Replacements in a nanobody against a tail assembly chaperone protein

The target is a tail assembly chaperone protein: MLKTIKIDGKAVDFKITASFPIRFENQFNYDILQALLPTVAEVFEGVQNATTKEDEVTAVLNNLMSLKLTDIQKLVWVFAQTADKDIPEIVDWYDSFEEFPMFDVLKELVPCVISSLITKKKLQTITKKKES

The starting nanobody, numbered sequentially along its chain: QVQLVESGGGLVQPGGSLRLSCAASGFGDGVYIMGWYRQAPGKQRELVARFLGEILTKYADSVKGRFTISGDNAKNTVYLQMNSLKPEDTAVYYCNARRLLASPDDEDWDYWGQGTQVTVSS

In silico complex, binder last:
């Protein structure tokens, strides 16, 4: 999935692929899914009681804050690097923005991340009688 | 435009089984949490089951172990398998789709089917 978000008046591209956990591990040397999957489960539970769109946004963001901020920053950078391999290293990349609106960025990217985790391949794996 | 069409309701004896289907269309690139709700006469609509991506599921305590929600992405269809049905399961069953993080300007956050009647009676 490709997503373009306006940050500091610039169009910034983000690409989310099924390989994002591998790309994260290659770059940062740990498995983000251990933290991310429970957070997705908490988001699922948290949003079911929402009665307004605003309540849903609050529930999503509250559950995302159970992750370390640096894990969120790394993941967002991985999506940006996947879209454009020539962006600077993570610290220099974030420092290239006067203001980085992480809240607005996450609102755009969270559905894409969840979609990546719940792809057709999981259904195909089930129909192949569970490959281990 | 998201559209949801339920089918599979009917009259069944206690202990019987039914399988509800919800044919969905119009999702586009949105991510949707799918669910089944029910409303008995004189009662508020209540959650029966929800799922996200066929991996994350939630069931009402009153149906846990008897009902199973599932999906078929190739057919854009969500199912509710209802086993060991009881008279208290009698209700109109509604399919629901909720778009995750819908825009504040979007009028269509929740989508509902027209409902299908399930009657459990001897």
């Amino acid at each position: 999935m490709l997503k373009t978000i306006k940050i500091d008046g610039k169009a910034v591209d983000f690409k989310i692929t099924a390989s994002f956990p591998i790309r994260f591990e290659n770059q940062f040397n740990y498995d983000i899914l251990q933290a991310l999957l429970p957070t997705v489960a908490e988001v699922f539970e948290g949003v079911q009681n929402a009665t307004t769109k605003e309540d849903e946004v609050t529930a999503v963001l509250n559950n995302l804050m159970s992750l370390k901020l640096t894990d969120i920053q790394k993941l967002v950078w991985v999506f940006a690097q996947t879209a454009d391999k020539d962006i600077p290293e993570i610290v220099d990349w974030y420092d290239s923005f006067e203001e980085f609106p992480m809240f607005d960025v996450l609102k755009e990217l969270v559905p894409c991340v969840i979609s990546s985790l719940i792809t057709k391949k999981k259904l195909q794996t089930i129909t192949k009688k569970k490959e281990s | 435009q998201v559209q949801l069409v339920e089918s599979g309701g009917g009259l069944v004896q206690p202990g019987g089984s039914l399988r509800l289907s919800c044919a969905a269309s119009g999702f586009g690139d949105g991510v949707y949490i799918m669910g089944w709700y029910r409303q008995a006469p004189g009662k508020q609509r209540e959650l029966v089951a929800r799922f996200l991506g066929e991996i994350l599921t939630k069931y009402a305590d009153s149906v846990k172990g008897r009902f199973t929600i599932s999906g078929d992405n190739a057919k854009n269809t969500v199912y509710l398998q209802m086993n060991s049905l009881k008279p208290e399961d009698t209700a109109v069953y509604y399919c629901n789709a909720r778009r995750l993080l819908a825009s504040p300007d979007d009028e269509d956050w929740d989508y509902w089917g027209q409902g299908t009647q399930v009657t459990v009676s001897s």

All structures and binding effects here are computed, not measured.

The first step is R50G in the binder's CDR2, where Arg50 rests against target Gln48 and hydrogen-bonds to its backbone. In the presence of R50G, predicted binding appears unaffected, and the template remains the starting design. Glycine only grazes target Phe44 and Gln48, but binder Ile33 now reaches target Val47 and Gln48, which may compensate.

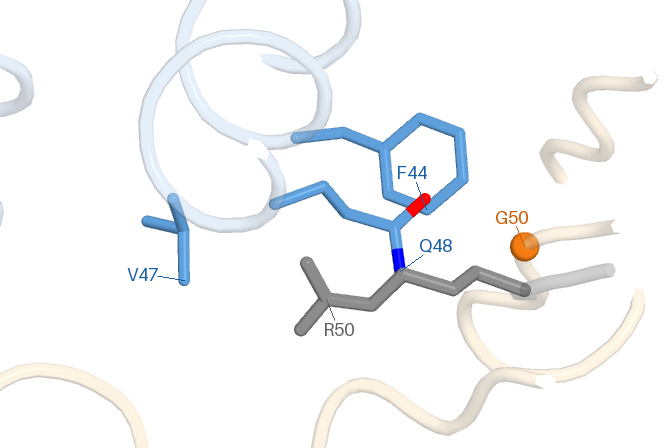
R50G beside target Phe44, Val47 and Gln48, with the old side chain gray, the new one orange and the target blue. Each close-up shows one of several predicted models, with close polar atoms joined by dashes; the text follows the consensus of the predictions, so the two can differ.

The next step combines R99P, A102V, P104G and D106W in CDR3. Arg99 grazes target Glu56, while Ala102, Pro104 and Asp106 meet target Lys53, Asp106 through a backbone hydrogen bond. This set tends to worsen modelled binding greatly and is dropped. No reliable pose emerges. Moving a proline and adding bulk may reshape the loop, but no single replacement can be blamed.

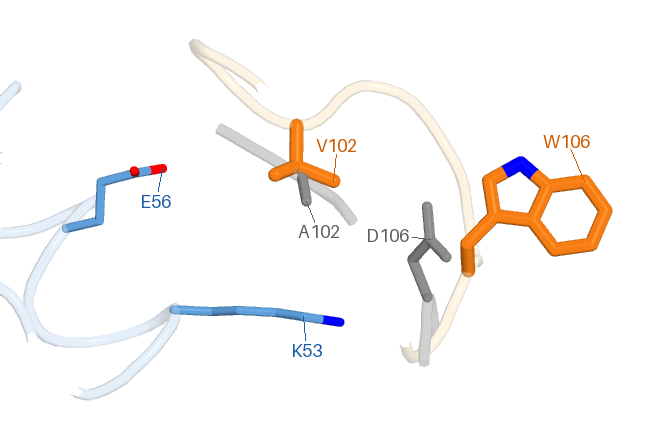
A102V and D106W overlaid on the earlier pose, near target Lys53 and Glu56.

L52E, A102M, S103F and D105Q come together. Binder Leu52 sits against target Phe44, Ile114 and Ile118; Ala102 and Ser103 meet target Lys53, and Asp105 has no steady partner. The set appears to compromise predicted binding severely and is discarded. Its pose is uncertain. Placing a carboxylate among three hydrophobic side chains is one plausible cause.

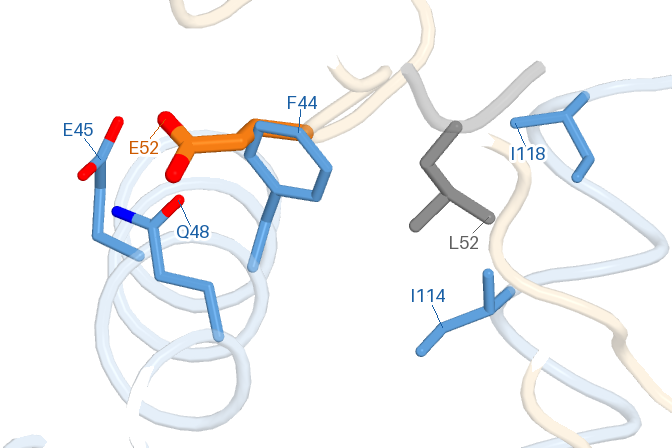
L52E overlaid on the earlier pose, near target Phe44, Ile114 and Ile118.

L101K changes a CDR3 leucine that nestles among target Val57, Val60, Lys107, Val110 and Pro111, with a backbone hydrogen bond to Glu56. With L101K, predicted binding appears greatly diminished, so leucine stays. No dependable pose is found, probably because lysine brings a charge into a mostly hydrophobic pocket that already has a lysine nearby.

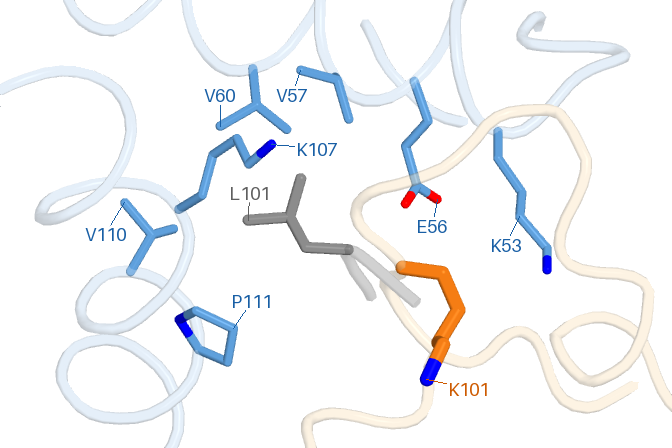
L101K overlaid on the earlier pose, among target Val57, Val60, Lys107, Val110 and Pro111.

Consider G53S, at a CDR2 glycine that only brushes target Ile118. It tends to improve modelled binding and enters the template. Ser53 packs against that isoleucine, suggesting that a small side chain fills a gap glycine leaves open.

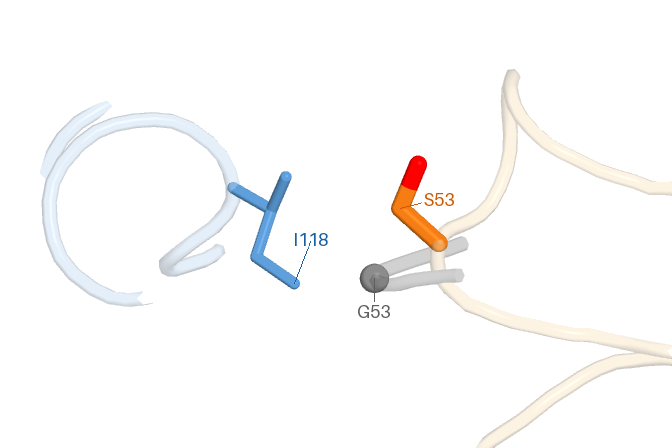
G53S beside target Ile118.

V31Y, R50L, K58N and A102K span all three binder loops. Val31 touches target Pro111, Arg50 hydrogen-bonds to Gln48, Lys58 lies against Phe44 and Gln48, and Ala102 against Lys53. The combination appears to compromise predicted binding badly and is dropped. It has no trustworthy pose. Crowding by tyrosine or repulsion between binder Lys102 and target Lys53 could contribute, though neither is tested alone.

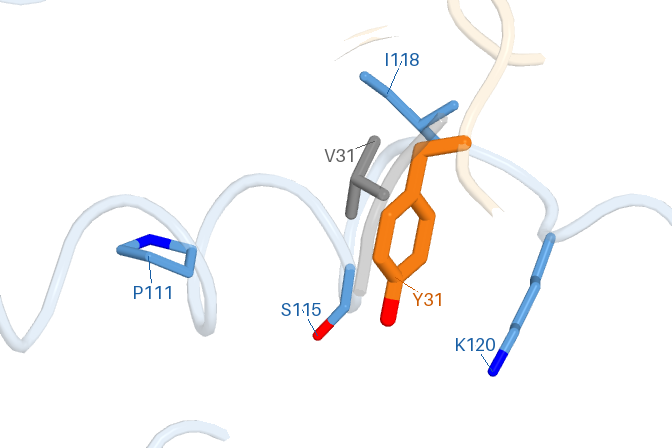
V31Y near target Pro111, Ser115, Ile118 and Lys120.

The next step pairs L56F in CDR2 with E107P in CDR3. Leu56 contacts target Ala41 and Phe44, while Glu107 has no lasting contact. In the presence of this pair, predicted binding appears enhanced, and both join the template. Phe56 keeps leucine's partners and adds target Val40 and Ile118, and binder Arg50 now hydrogen-bonds to the backbone of target Phe44. The broader ring plausibly covers more hydrophobic surface. Pro107 makes no steady contact but may stiffen its loop, so the credit cannot be divided.

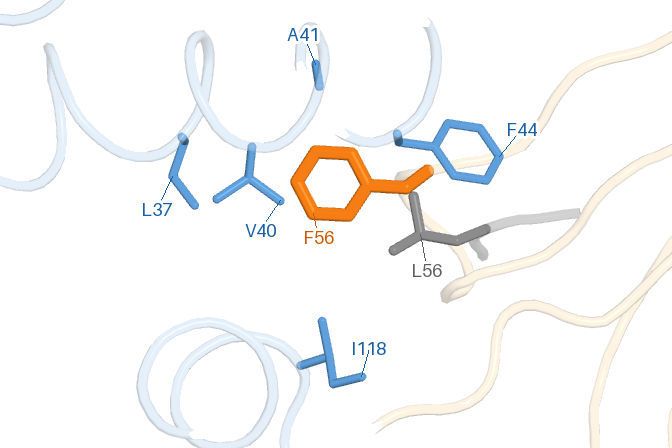
L56F among target Leu37, Val40, Ala41, Phe44 and Ile118.

Consider F56I, which replaces the binder ring spanning target Val40, Ala41, Phe44 and Ile118. It tends to worsen modelled binding sharply, and phenylalanine is retained. Ile56 touches only target Phe44. Hydrophobicity alone seems insufficient: isoleucine, like leucine, apparently lacks the reach to bridge the two target helices.

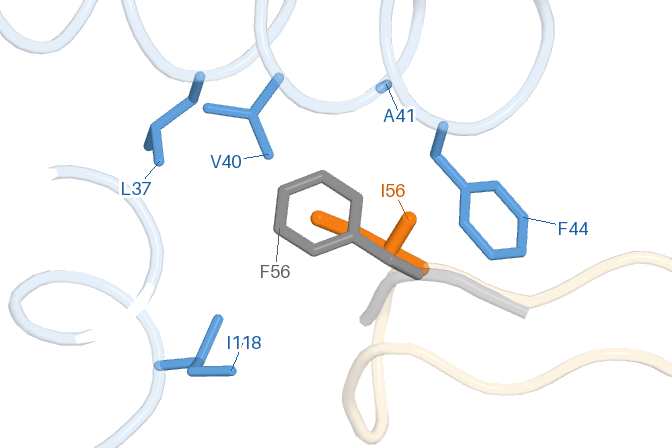
F56I among target Leu37, Val40, Ala41, Phe44 and Ile118.

S53G, K58Y, R98G and L101G form one step. Binder Ser53 touches target Ile118; Lys58 contacts Phe44 and Gln48 and forms a salt bridge with Glu45; Arg98 hydrogen-bonds to the Ala50 backbone; and Leu101 fills the pocket by Val60. Together they appear to compromise predicted binding heavily, leaving the template unchanged. No pose is reliable. Three glycines remove contacting side chains and probably loosen the loops, obscuring any effect of tyrosine.

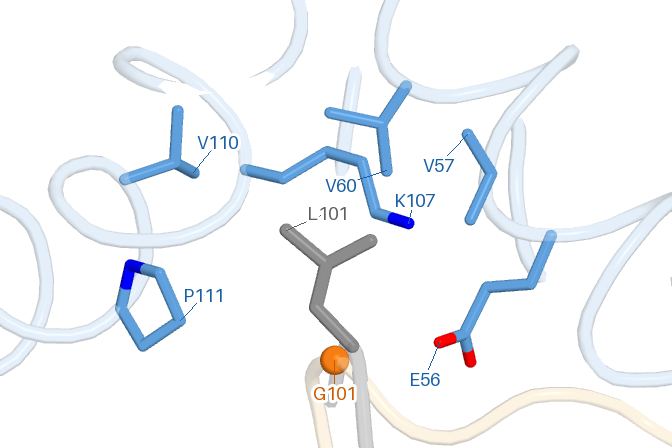
L101G overlaid on the earlier pose, near target Val57, Val60, Val110 and Pro111.

L52W enlarges the CDR2 leucine lodged among target Phe44, Ile114 and Ile118. With L52W, predicted binding appears much diminished, and leucine is kept. The model finds no convincing pose. Tryptophan is hydrophobic but probably too large for this space.

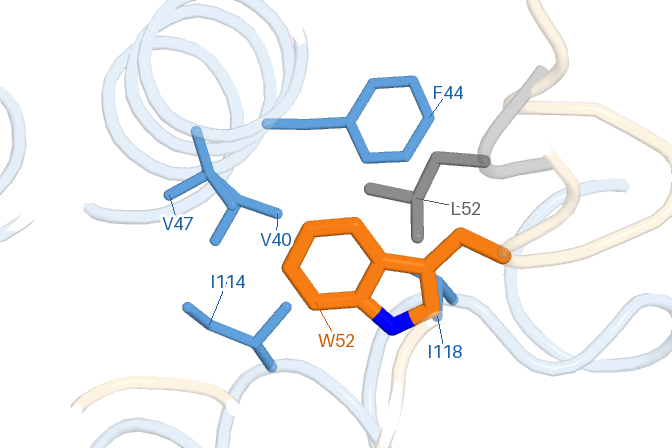
L52W overlaid on the earlier pose, among target Phe44, Ile114 and Ile118.

Consider R50N with R99L. Binder Arg50 lies against target Phe44 and Gln48, hydrogen-bonding to the Phe44 backbone, while Arg99 skims Glu56. The pair tends to leave modelled binding alone and is not carried forward. Asn50 still touches target Phe44 and hydrogen-bonds to Gln48 instead, and Leu99 remains marginal. Neither arginine seems essential, in keeping with the tolerance of glycine at 50.

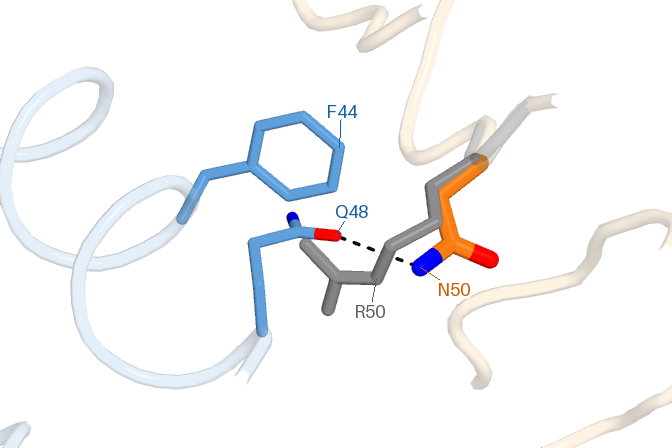
R50N near target Phe44 and Gln48, with the old binder overlaid on the new pose.

L100R alters a CDR3 leucine resting on target Val47 and Glu56. It appears to compromise predicted binding severely and is not kept. No pose is dependable. Although the target glutamate might seem to invite arginine, the surroundings are largely hydrophobic and probably suit neither its charge nor its length.

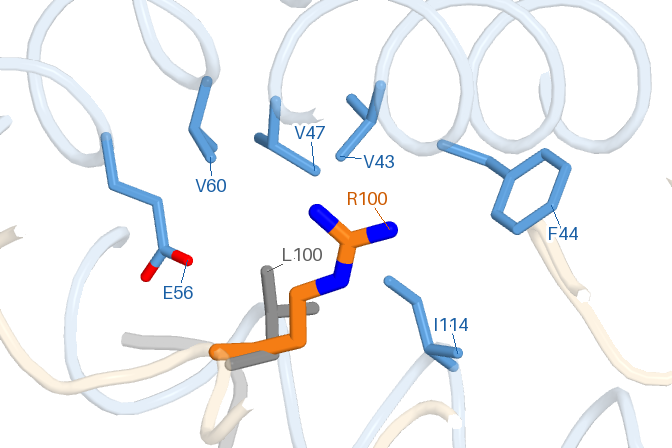
L100R overlaid on the earlier pose, near target Phe44, Val47, Glu56 and Val60.

Y32W, L52Y, R98Y and S103D come next. Binder Tyr32 has no steady partner, Leu52 contacts target Phe44, Ile114 and Ile118, and Arg98 and Ser103 make backbone-mediated hydrogen bonds to target Ala50 and Lys53, respectively. In their presence, predicted binding appears greatly diminished, and all are dropped. The pose is unresolved. Tyrosine may overfill position 52 as tryptophan seems to, though the other replacements could also matter.

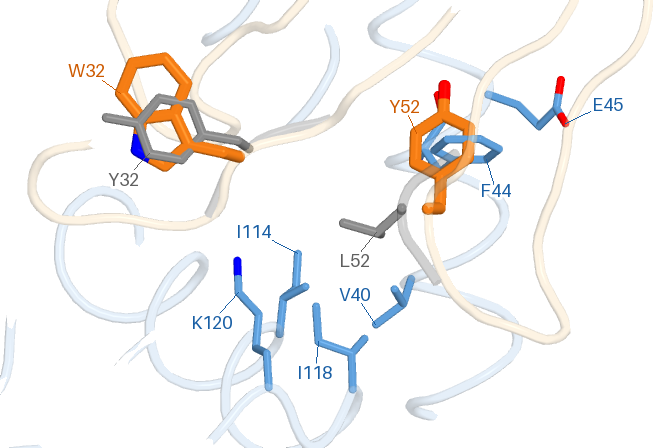
L52Y and Y32W overlaid on the earlier pose, near target Phe44, Ile114, Ile118 and Lys120.

Consider S53T, which adds a methyl group to the binder serine touching target Ile118. It tends to worsen modelled binding greatly, so serine stays. Thr53 keeps the contact, but binder Phe56 loses target Ile118 and Arg50 loses its hydrogen bond to the Phe44 backbone. The site seems to fit serine closely, with a branched side chain nudging CDR2 out of place.

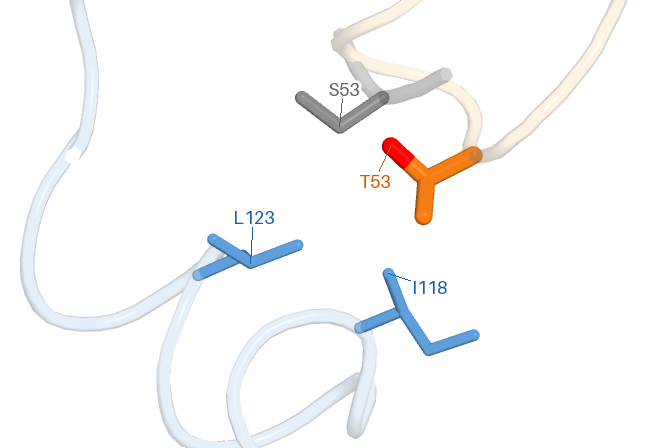
S53T beside target Ile118 and Leu123.

D110I changes a CDR3 aspartate with no lasting target contact. It appears to boost predicted binding and joins the template. Ile110 has no steady partner either; the pose shifts, and binder Leu100 loses touch with target Glu56. These contacts do not explain the gain, which may come from loop shape.

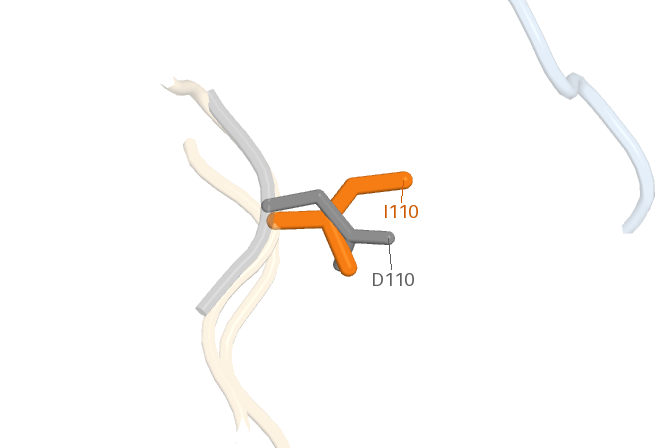
D110I, with no target residue close enough to be drawn.

S103P and P104D move a proline one place along CDR3. Ser103 makes a backbone hydrogen bond to target Lys53, which Pro104 just brushes. With this pair, predicted binding appears unaffected, and the template stands. Pro103 keeps the bond, while Asp104 only skims target Lys53 and Lys107. A bond made through the binder's backbone carbonyl plausibly survives the change of side chain.

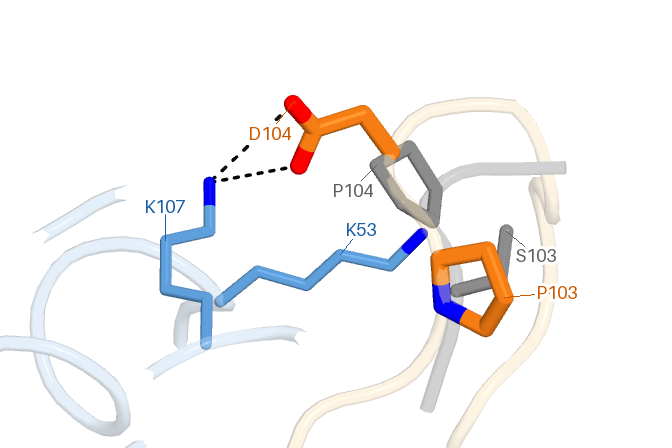
S103P and P104D near target Lys53 and Lys107.

Consider I55L and K58Y together with S103P and P104D. Binder Ile55 touches target Lys128, Lys58 contacts Phe44 and pairs with Glu45, and Ser103 and Pro104 meet Lys53 as before. The set tends to improve modelled binding, and all four enter the template. Leu55 has no steady contact, Tyr58 lies against target Phe44 without the salt bridge, and binder framework residue Leu47 reaches target Gln48. Since the CDR3 pair alone is neutral, the CDR2 replacements probably matter, perhaps through aromatic packing, but neither is isolated.

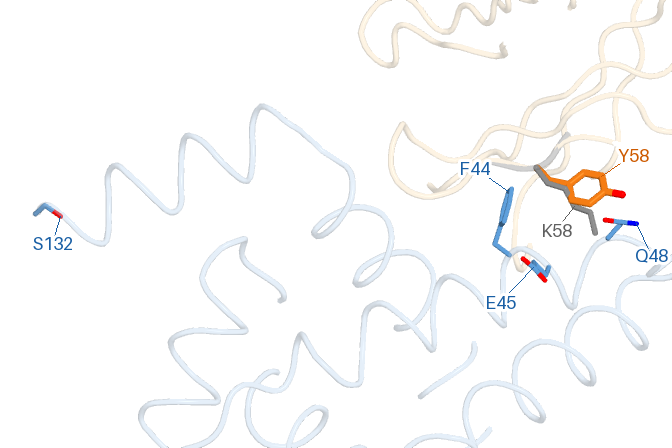
K58Y near target Phe44, Glu45 and Gln48.

E54P and I110H are tried together. Binder Glu54 forms a salt bridge with target Lys120, and Ile110 now grazes target Ala50. The pair appears to compromise predicted binding strongly and is dropped. Neither new residue holds a contact, and hydrogen bonds around target Phe44 and Gln48 rearrange. Binder Asp104 gains a salt bridge with target Lys107, apparently too little to compensate. The lost Glu54 bridge, a constrained CDR2 backbone or the histidine could each be responsible.

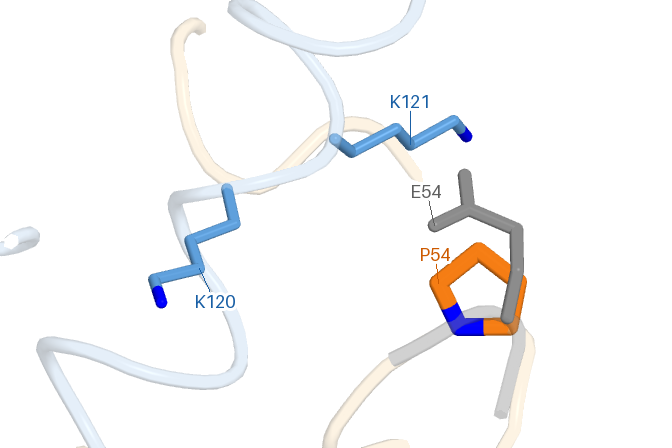
E54P near target Lys120 and Lys121.

The best design carries G53S, I55L, L56F, K58Y, S103P, P104D, E107P and D110I. It is predicted to bind far better than the start, with a confidently modelled interface: QVQLVESGGGLVQPGGSLRLSCAASGFGDGVYIMGWYRQAPGKQRELVARFLSELFTYYADSVKGRFTISGDNAKNTVYLQMNSLKPEDTAVYYCNARRLLAPDDDPDWIYWGQGTQVTVSS

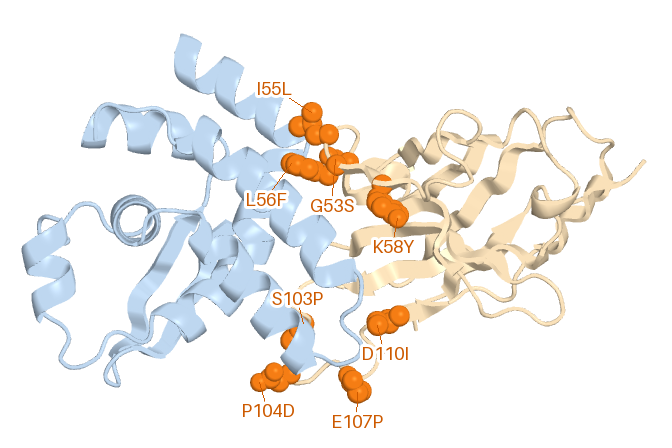
The final complex, with the target pale blue, the binder pale orange and side chains that differ from the start as orange spheres.

The predictions favor closely fitted hydrophobic side chains on this target's helices. In CDR2, that means Leu52 among target Phe44, Ile114 and Ile118, a broad Phe56 reaching from Val40 to Ile118, and a small, unbranched Ser53. In CDR3, it means Leu100 on target Val47 and Leu101 in the pocket lined by Val57, Val60, Val110 and Pro111. Around this core, the best model has binder Val31 on target Pro111, Tyr58 on Phe44 and Trp109 along Thr51 to Lys53, with salt bridges from binder Glu54 to target Lys120 and binder Arg98 to target Glu56, though these are not tested singly.

Binder positions 50, 99, 103 and 104 tolerate some change, and isoleucine is favored over aspartate at 110 despite having little contact. The predictions argue against positive charge at 100 or 101, a bulky ring and probably a charge at 52, and β-branched side chains at 53 or 56.